# Fitting a nanobody to a DUF5615 domain-containing protein

Let's begin with a tyrosine. It sits on a helix of our target, a bacterial DUF5615 domain-containing protein, where it offers a binder a broad aromatic face.

Here is the target: MLPLLIDENLNHQILRGLRLRLPALDYIVAQNATLRGAADETVLEWAAEHGRILVTHDVNTVPRHAYDRVRADQPMPGVVLVPGNLGVGLAISELATLIECSTTAECVNQVFYLPI

And here is our starting nanobody: QVQLVETGGGLVQTGGSLRLSCKASGRYLGLVVFGWFRQAPGKERDFVAKIITIIDIKTYADSVKGRFTISRDNASNMVYLLMNNLKPEDTAVYYCAATRMFRPGGVSEEDYKYWGQGTQVTVSS

In silico complex, binder last:
């Protein structure tokens, strides 16, 4: 089960549906990790320190910050980009598939744009 | 399903220019890396250029730096390869390829899930 960090602004219906689909889901919500309102760089650093894959709607800024971390040889466990216009049901099924079919090693230094 | 279609290939003399185009159709939203590859007869397919569209980062093979330019048109979902100062060694079938994921350190050829059928570029002496 991939260890996730759920970005503050992820649609709560997506997380709720994912929890129902995957009862053993391993996740931390950024708000509960004292990351409320934190900059993308801070969120990515926290994710790296805790070995967690970031799931976010921020398709416009997070990818650049993830790129910069890898280019600077800083740890980047992975990022999953969920576009805001992706339907909730499809987002849930795509995330569940990624979580069930991928290893943490396969996600290191990768940015996934859903749907895959 | 995604379709990629290359156009713009042809015969050109040494020193000439061509612009290749790649049109994506079907479920092309979410394609975040486009690449150009080329394959000369009897050779393995070689990387030419790529663009990470969501962050507008362009990468070129050393053999084409300064001569080739990759670009995209967001409105028309077109990706272009402008090839200037062409040489006989640029003769190949050129393929457009795309994927929905990127590794910031690089995207290997195996990561490209969608490929066009290729367009022939022939550079004569």
């Amino acid at each position: 089960m991939l260890p996730l960090l759920i970005d503050e602004n992820l649609n709560h219906q997506i997380l709720r549906g994912l929890r129902l689909r995957l009862p053993a889901l391993d996740y931390i919500v950024a708000q509960n990790a004292t990351l409320r309102g934190a900059a993308d760089e801070t969120v990515l650093e926290w994710a790296a320190e805790h070995g967690r894959i970031l799931v976010t709607h921020d398709v416009n800024t997070v990818p650049r910050h993830a790129y910069d971390r890898v280019r600077a040889d800083q740890p980047m466990p992975g990022v999953v980009l969920v576009p805001g216009n992706l339907g909730v049901g499809l987002a849930i099924s795509e995330l569940a598939t990624l979580i069930e079919c991928s290893t943490t090693a396969e996600c290191v230094n990768q940015v996934f744009y859903l749907p895959i | 399903q995604v379709q990629l279609v290359e156009t713009g290939g042809g015969l050109v003399q040494t020193g000439g220019s061509l612009r290749l185009s790649c049109k994506a159709s079907g479920r092309y939203l979410g394609l975040v890396v486009f690449g150009w590859f080329r394959q000369a007869p009897g050779k393995e397919r070689d990387f030419v250029a790529k663009i990470i569209t969501i962050i507008d980062i362009k990468t070129y093979a050393d053999s084409v730096k300064g001569r080739f330019t990759i670009s995209r048109d967001n409105a028309s979902n077109m990706v272009y390869l402008l090839m200037n100062n062409l040489k006989p060694e640029d003769t190949a079938v050129y393929y457009c390829a795309a994927t929905r994921m990127f590794r910031p350190g690089g995207v290997s050829e195996e990561d490209y899930k969608y490929w066009g059928q290729g367009t022939q570029v022939t550079v004569s002496s």

We number straight along each chain, without an antibody scheme. Every structure and outcome here is computed rather than measured.

Our tyrosine is the target's Tyr67. Isoleucines from the binder's CDR2 loop gather around it and its helix neighbours, Pro63 and Arg64. CDR3 also reaches that helix, while making backbone hydrogen bonds to a target strand at Val111 and Tyr113. CDR1 meets the same Tyr113. Each variant is made from the current lead, our best design so far, and compared with it.

## Phe102Tyr

We start in CDR3 with Phe102Tyr, a predicted loss. The phenylalanine rests against target Pro63 and Val111, and its backbone hydrogen-bonds to Val111. With tyrosine, the model cannot place the binder reliably. Only a hydroxyl has been added, so perhaps this greasy spot has no room or partner for it.

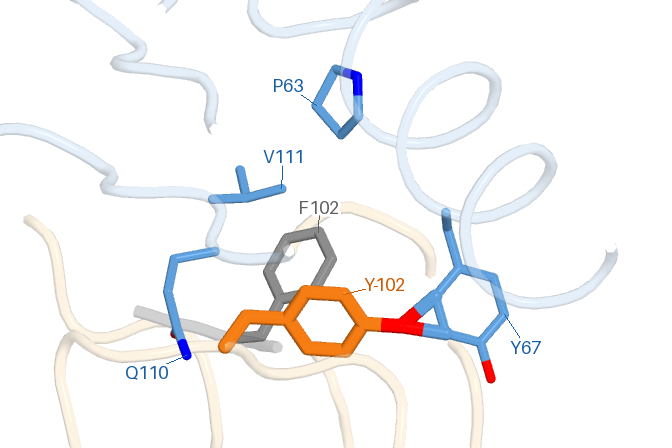
Phe102Tyr, with the old side chain in gray, the new one in orange, and target Pro63, Tyr67, Gln110 and Val111 in blue. Throughout, dashed lines are the polar contacts of just the one model drawn; only those that persist from model to model count as bonds in the text.

## Ile57Phe

In CDR2, Ile57Phe scores below the current lead. The isoleucine leans on target Tyr67, whereas the variant has no dependable docking position. Pairing aromatic rings can work well, but this ring may be too bulky for the space beside the helix.

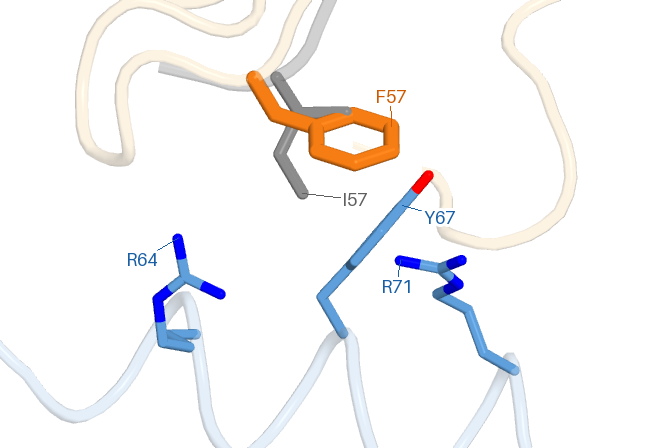
Ile57Phe beside target Arg64, Tyr67 and Arg71.

## Ile55Leu and Phe102Gly

Now take Ile55Leu with Phe102Gly: the variant is predicted to bind more weakly. In CDR2, Ile55 spans target Pro63, Arg64 and Tyr67, with a backbone hydrogen bond to Arg64, while the binder's Phe102 bridges helix and strand. No clear complex emerges after the change. Leucine shifts a branch point, and glycine removes a ring and loosens the backbone, so either could be responsible.

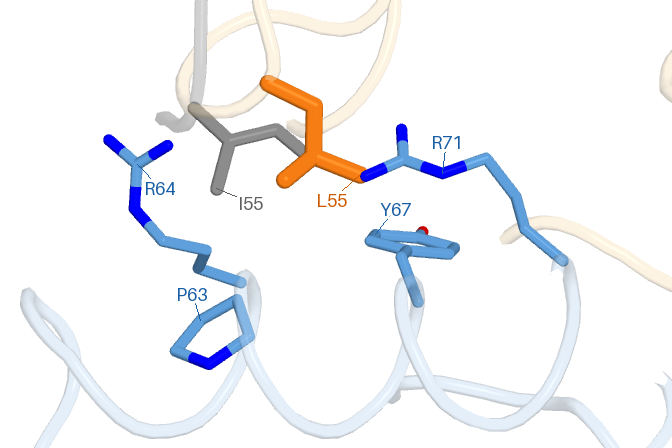
Ile55Leu with target Pro63, Arg64, Tyr67 and Arg71.

## Gly30Leu and Met101Phe

Gly30Leu in CDR1 and Met101Phe in CDR3 are together predicted to be damaging. The glycine only grazes target Tyr113, and the methionine lies against target Phe112. Both replacements add hydrophobic bulk, yet the binder's placement becomes uncertain, and we cannot separate their effects.

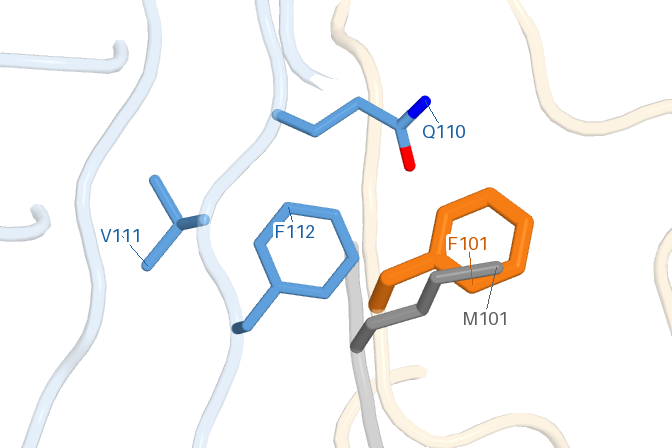
Met101Phe near target Gln110, Val111 and Phe112.

## Met101Arg

Met101Arg gives a predicted gain and becomes the current lead. Old and new side chains both lie against target Phe112, so the contacts alone don't explain it. Arginine may suit the edge of an interface, since it can lay its long chain or flat cationic tip on a ring while staying comfortable in water.

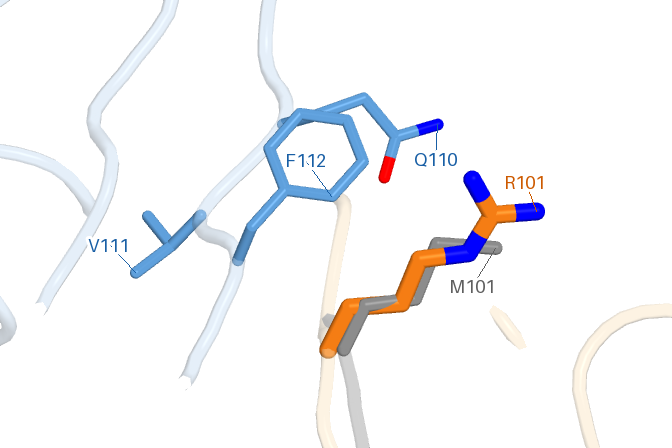
Met101Arg near target Gln110, Val111 and Phe112.

## Arg101Lys and Arg103Asn

Staying in CDR3, Arg101Lys with Arg103Asn scores above the current lead, and we carry both forward. At binder position 101, arginine's packing on target Phe112 gives way to lysine's light touch on Gln110. At 103, arginine rests on that same glutamine, while asparagine finds no lasting partner. So the prediction improves as local contact thins. Shedding bulk or positive charge might help the loop settle, but that is a guess.

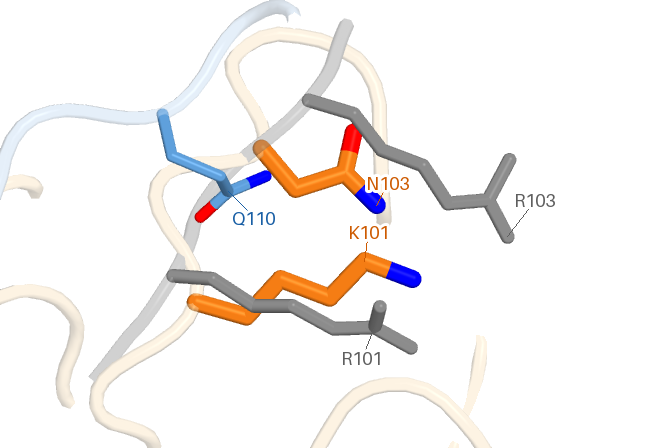
Arg101Lys and Arg103Asn near target Gln110, with the old binder laid onto the new pose.

## Ile55Thr and Ile57Val

Back in CDR2, Ile55Thr with Ile57Val brings a large predicted loss. Both isoleucines cover target Arg64 and Tyr67, and Ile55 also reaches target Pro63. The variant has no trustworthy pose. Both side chains shrink and one turns polar, which probably erodes the hydrophobic cover over the helix.

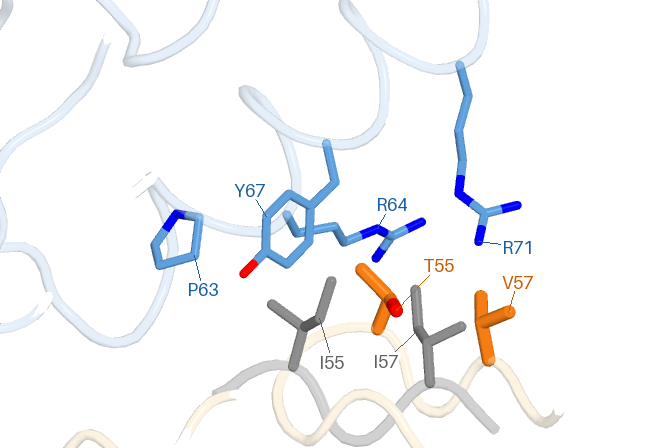
Ile55Thr and Ile57Val with target Pro63, Arg64, Tyr67 and Arg71.

## Phe102Val

Phe102Val makes the nanobody far less likely to bind, by the model. In the current lead, this CDR3 ring contacts target Tyr67 and Val111; with valine, no convincing arrangement appears. Valine is hydrophobic too, but short. Recall the tyrosine variant, and the position seems to need both reach and a nonpolar tip.

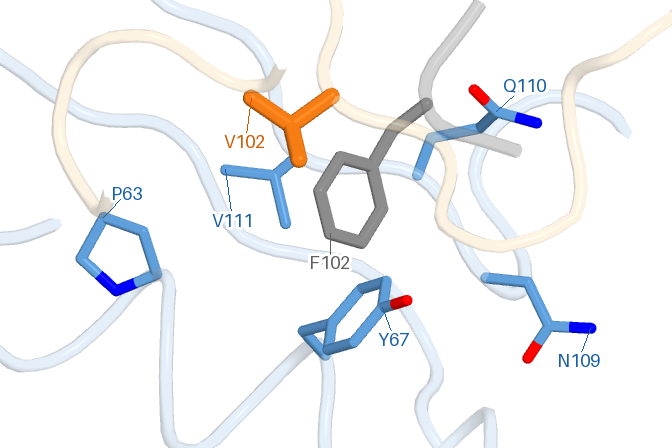
Phe102Val among target Pro63, Tyr67, Asn109, Gln110 and Val111.

## Pro104Asn

Further along CDR3, Pro104Asn is predicted to be severely damaging. Proline nestles against target Tyr67, Val70 and Arg71, whereas asparagine leaves the binding geometry unresolved. Proline supplies both a nonpolar ring and a constrained backbone, and losing either could matter.

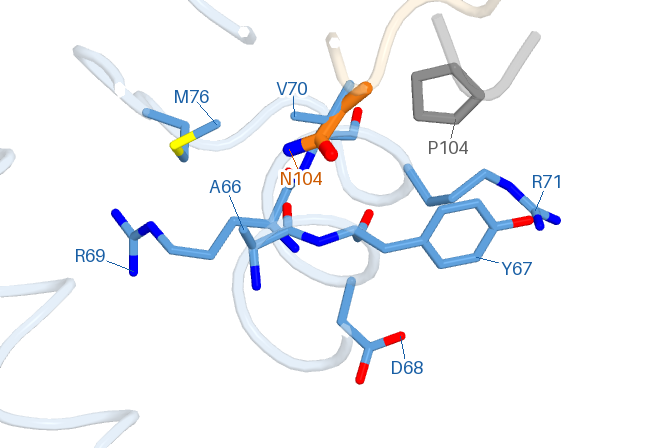
Pro104Asn near target Tyr67, Val70 and Arg71, with the variant laid onto the earlier design's pose.

## Ile54Val

With Ile54Val in CDR2, the nanobody is predicted to bind more weakly. Either residue touches target Pro63 and Tyr113, so no partner is lost. Valine is one carbon smaller and may simply fill the gap between helix and strand less snugly.

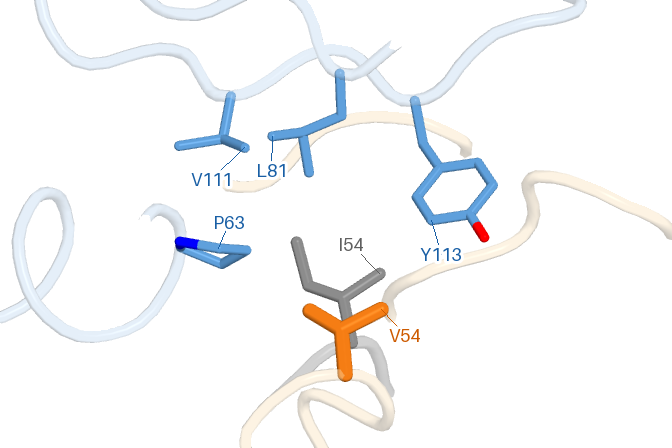
Ile54Val among target Pro63, Leu81, Val111 and Tyr113.

## Gly30Asp

Over in CDR1, Gly30Asp produces a large predicted gain and joins the current lead. Where glycine merely brushes target Tyr113, aspartate packs against it. Notice what happens elsewhere: binder Tyr28 settles onto target Leu90 and Pro115, and binder Arg100 gains a hydrogen bond to the backbone of target Tyr113.

Aspartate may organize the neighbouring loops, so that the benefit spreads beyond its own contact. Its small size or charge could matter, though our earlier leucine came with another mutation and offers no clean comparison.

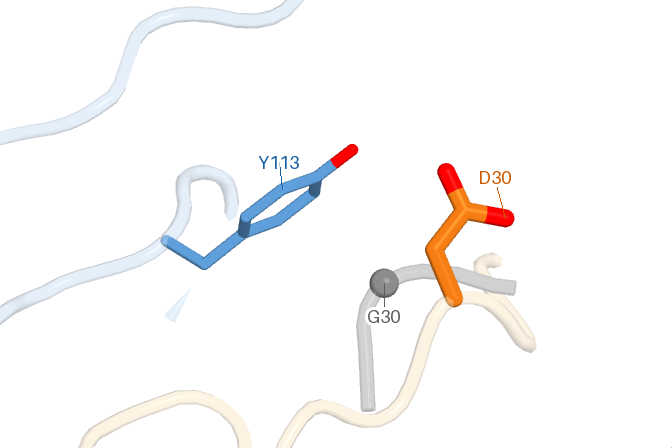
Gly30Asp beside target Tyr113, with the old binder laid onto the new pose.

## Val32Leu and Lys101Arg

Val32Leu in CDR1, paired with Lys101Arg, scores below the current lead. The binder's Lys101 now rests on target Phe112, and arginine does likewise. Leucine, however, loses valine's contact with target Tyr113. Binder Asp30 also leaves that tyrosine, and binder Arg100 loses hydrogen bonds to the target backbone at Tyr113 and Leu114.

New contacts, from binder Tyr28 to target Leu86 and from binder Leu31 to target Pro83 and Tyr113, don't compensate. It looks as though CDR1 has shifted.

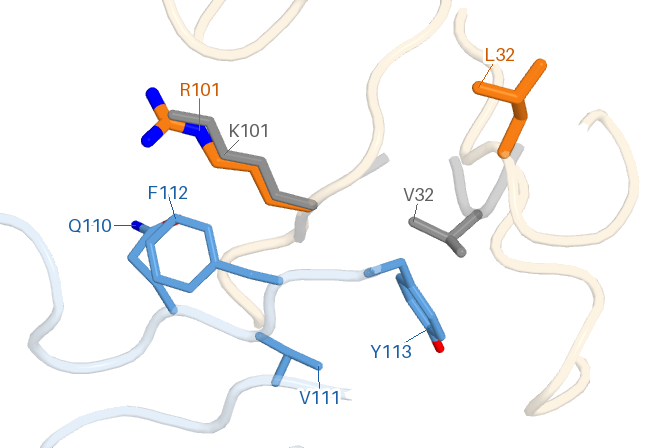
Lys101Arg and Val32Leu along target Gln110, Val111, Phe112 and Tyr113.

## Val32Leu and Pro104Val

Combine Val32Leu with Pro104Val, and we get a predicted loss. Again, binder positions 30 and 32 let go of target Tyr113, and binder Arg100 loses a hydrogen bond to its backbone. Valine keeps proline's contacts with target Tyr67 and Val70 but misses Arg71, while binder Ile52 slips off Tyr67.

The binder's Tyr28, Leu31 and Arg100 pick up target Leu86, Tyr113 and Ile116, respectively. The recurring CDR1 rearrangement suggests that leucine fits poorly, though either mutation could contribute to the loss.

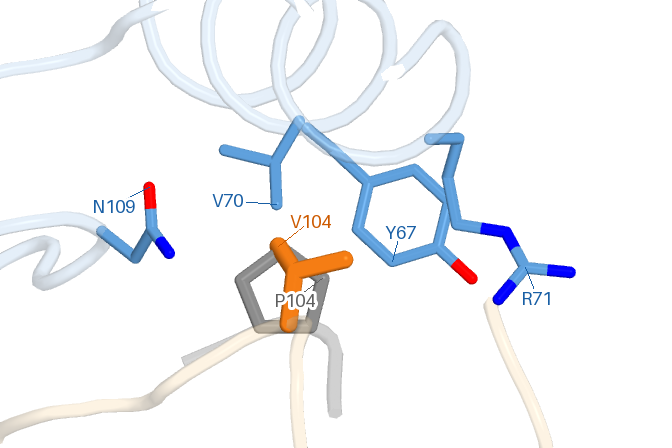
Pro104Val, from the paired variant, with target Tyr67, Val70, Arg71 and Asn109.

## Pro104Val

On its own, Pro104Val is predicted to be damaging. Valine touches target Tyr67, Val70 and Arg71, just as proline does, but binder Phe102 loses its hold on target Pro63 and Tyr67. Together with the asparagine result, this suggests that proline shapes the loop and so positions the nearby ring.

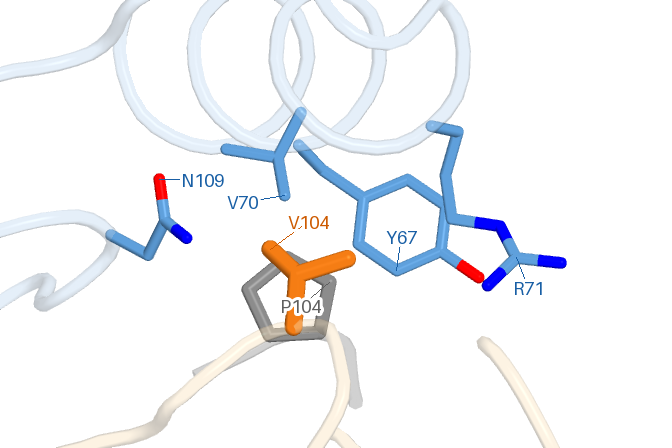
Pro104Val with target Tyr67, Val70, Arg71 and Asn109.

## Ile57Val and Pro104Val

The variant carrying Ile57Val and Pro104Val is less likely to bind, by the model. Binder position 57 keeps target Tyr67 but loses Arg64, and position 104 keeps target Tyr67 and Val70 but loses Arg71. Binder Phe102 again leaves the helix, and binder Asn103 gives up the contact it has acquired with target Asn109.

Backbone hydrogen bonds do form, from binder Val104 to target Asn109 and from binder Ile55 to target Arg64. Apparently they cannot repay the lost packing.

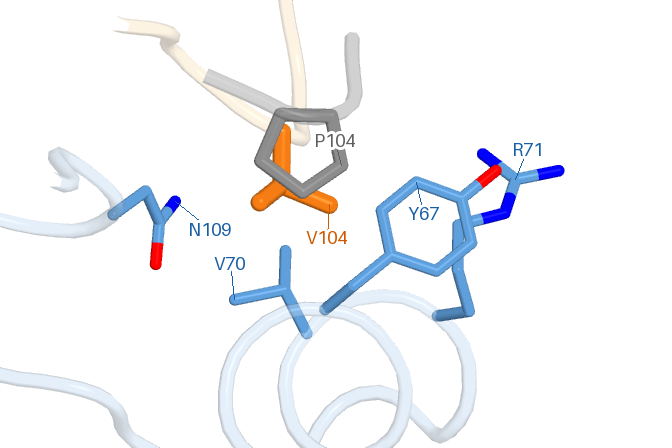
Pro104Val, from this pairing, beside target Tyr67, Val70, Arg71 and Asn109.

## Tyr28Thr

In CDR1, Tyr28Thr scores far below the current lead. The tyrosine lies across target Leu90 and Pro115, while threonine makes no sustained contact. Binder Arg100 also loses its packing on target Tyr113 and hydrogen bonds to the backbone of Tyr113 and Leu114. The large ring plausibly anchors this whole corner of the interface.

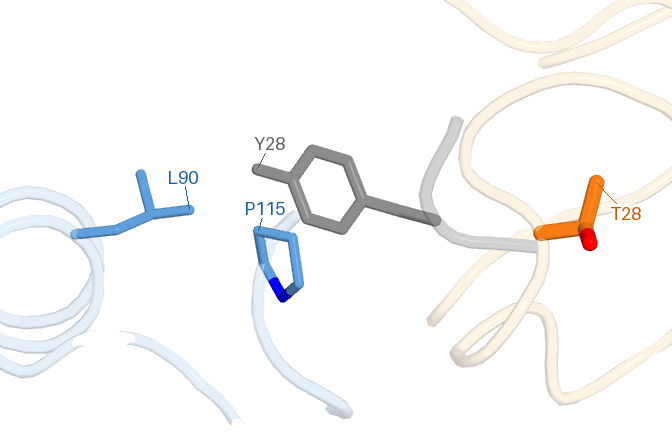
Tyr28Thr near target Leu90 and Pro115.

## Lys101Arg

Lys101Arg alone is predicted to be tolerated, with essentially no change, so the current lead keeps lysine. Both long, cationic side chains rest on target Phe112. This points to Val32Leu as the liability when those mutations come together. It also hints that Arg103Asn drives the earlier paired gain, although the background there differs.

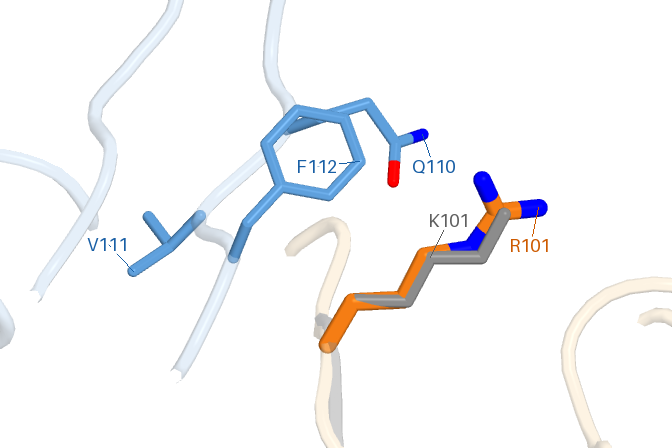
Lys101Arg near target Gln110, Val111 and Phe112.

## Gly30Asp, Met101Lys and Arg103Asn together

Our best design overall carries Gly30Asp, Met101Lys and Arg103Asn. It scores far above the starting nanobody, and its interface is predicted with confidence.

Here is its sequence: QVQLVETGGGLVQTGGSLRLSCKASGRYLDLVVFGWFRQAPGKERDFVAKIITIIDIKTYADSVKGRFTISRDNASNMVYLLMNNLKPEDTAVYYCAATRKFNPGGVSEEDYKYWGQGTQVTVSS

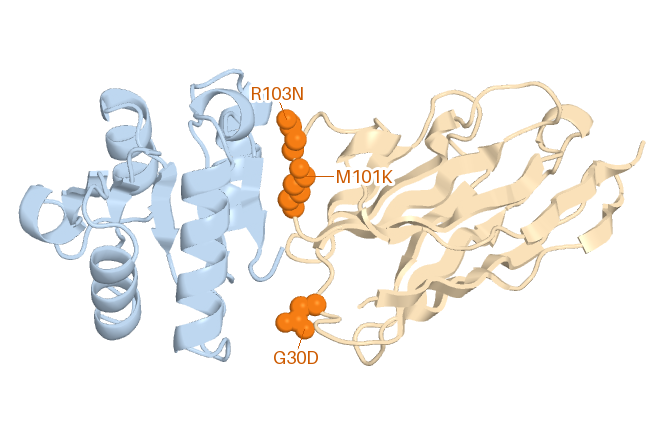
The whole final complex, with the target pale blue, the binder pale orange, and the side chains that differ from the start as orange spheres.

So what does this target want? Around its Tyr67 helix, the predictions favor closely fitted hydrophobic side chains: the binder's isoleucines at 54, 55 and 57, alongside the untested Ile52. In CDR3 they favor Phe102, bridging helix and strand, and Pro104, which seems to hold it there.

Along the target's strand and tail, they favor backbone pairing through binder Arg100 and Phe102, supported by a large ring at binder position 28, aspartate at 30 and compact valine at 32. Lysine or arginine suits position 101, over target Phe112, and asparagine serves at 103.

By these predictions, we should avoid trimming the CDR2 isoleucines, putting a ring at 57, enlarging Val32, or replacing the binder's Tyr28, Phe102 or Pro104. Even a mutation that keeps its own contacts can cost a neighbour its grip.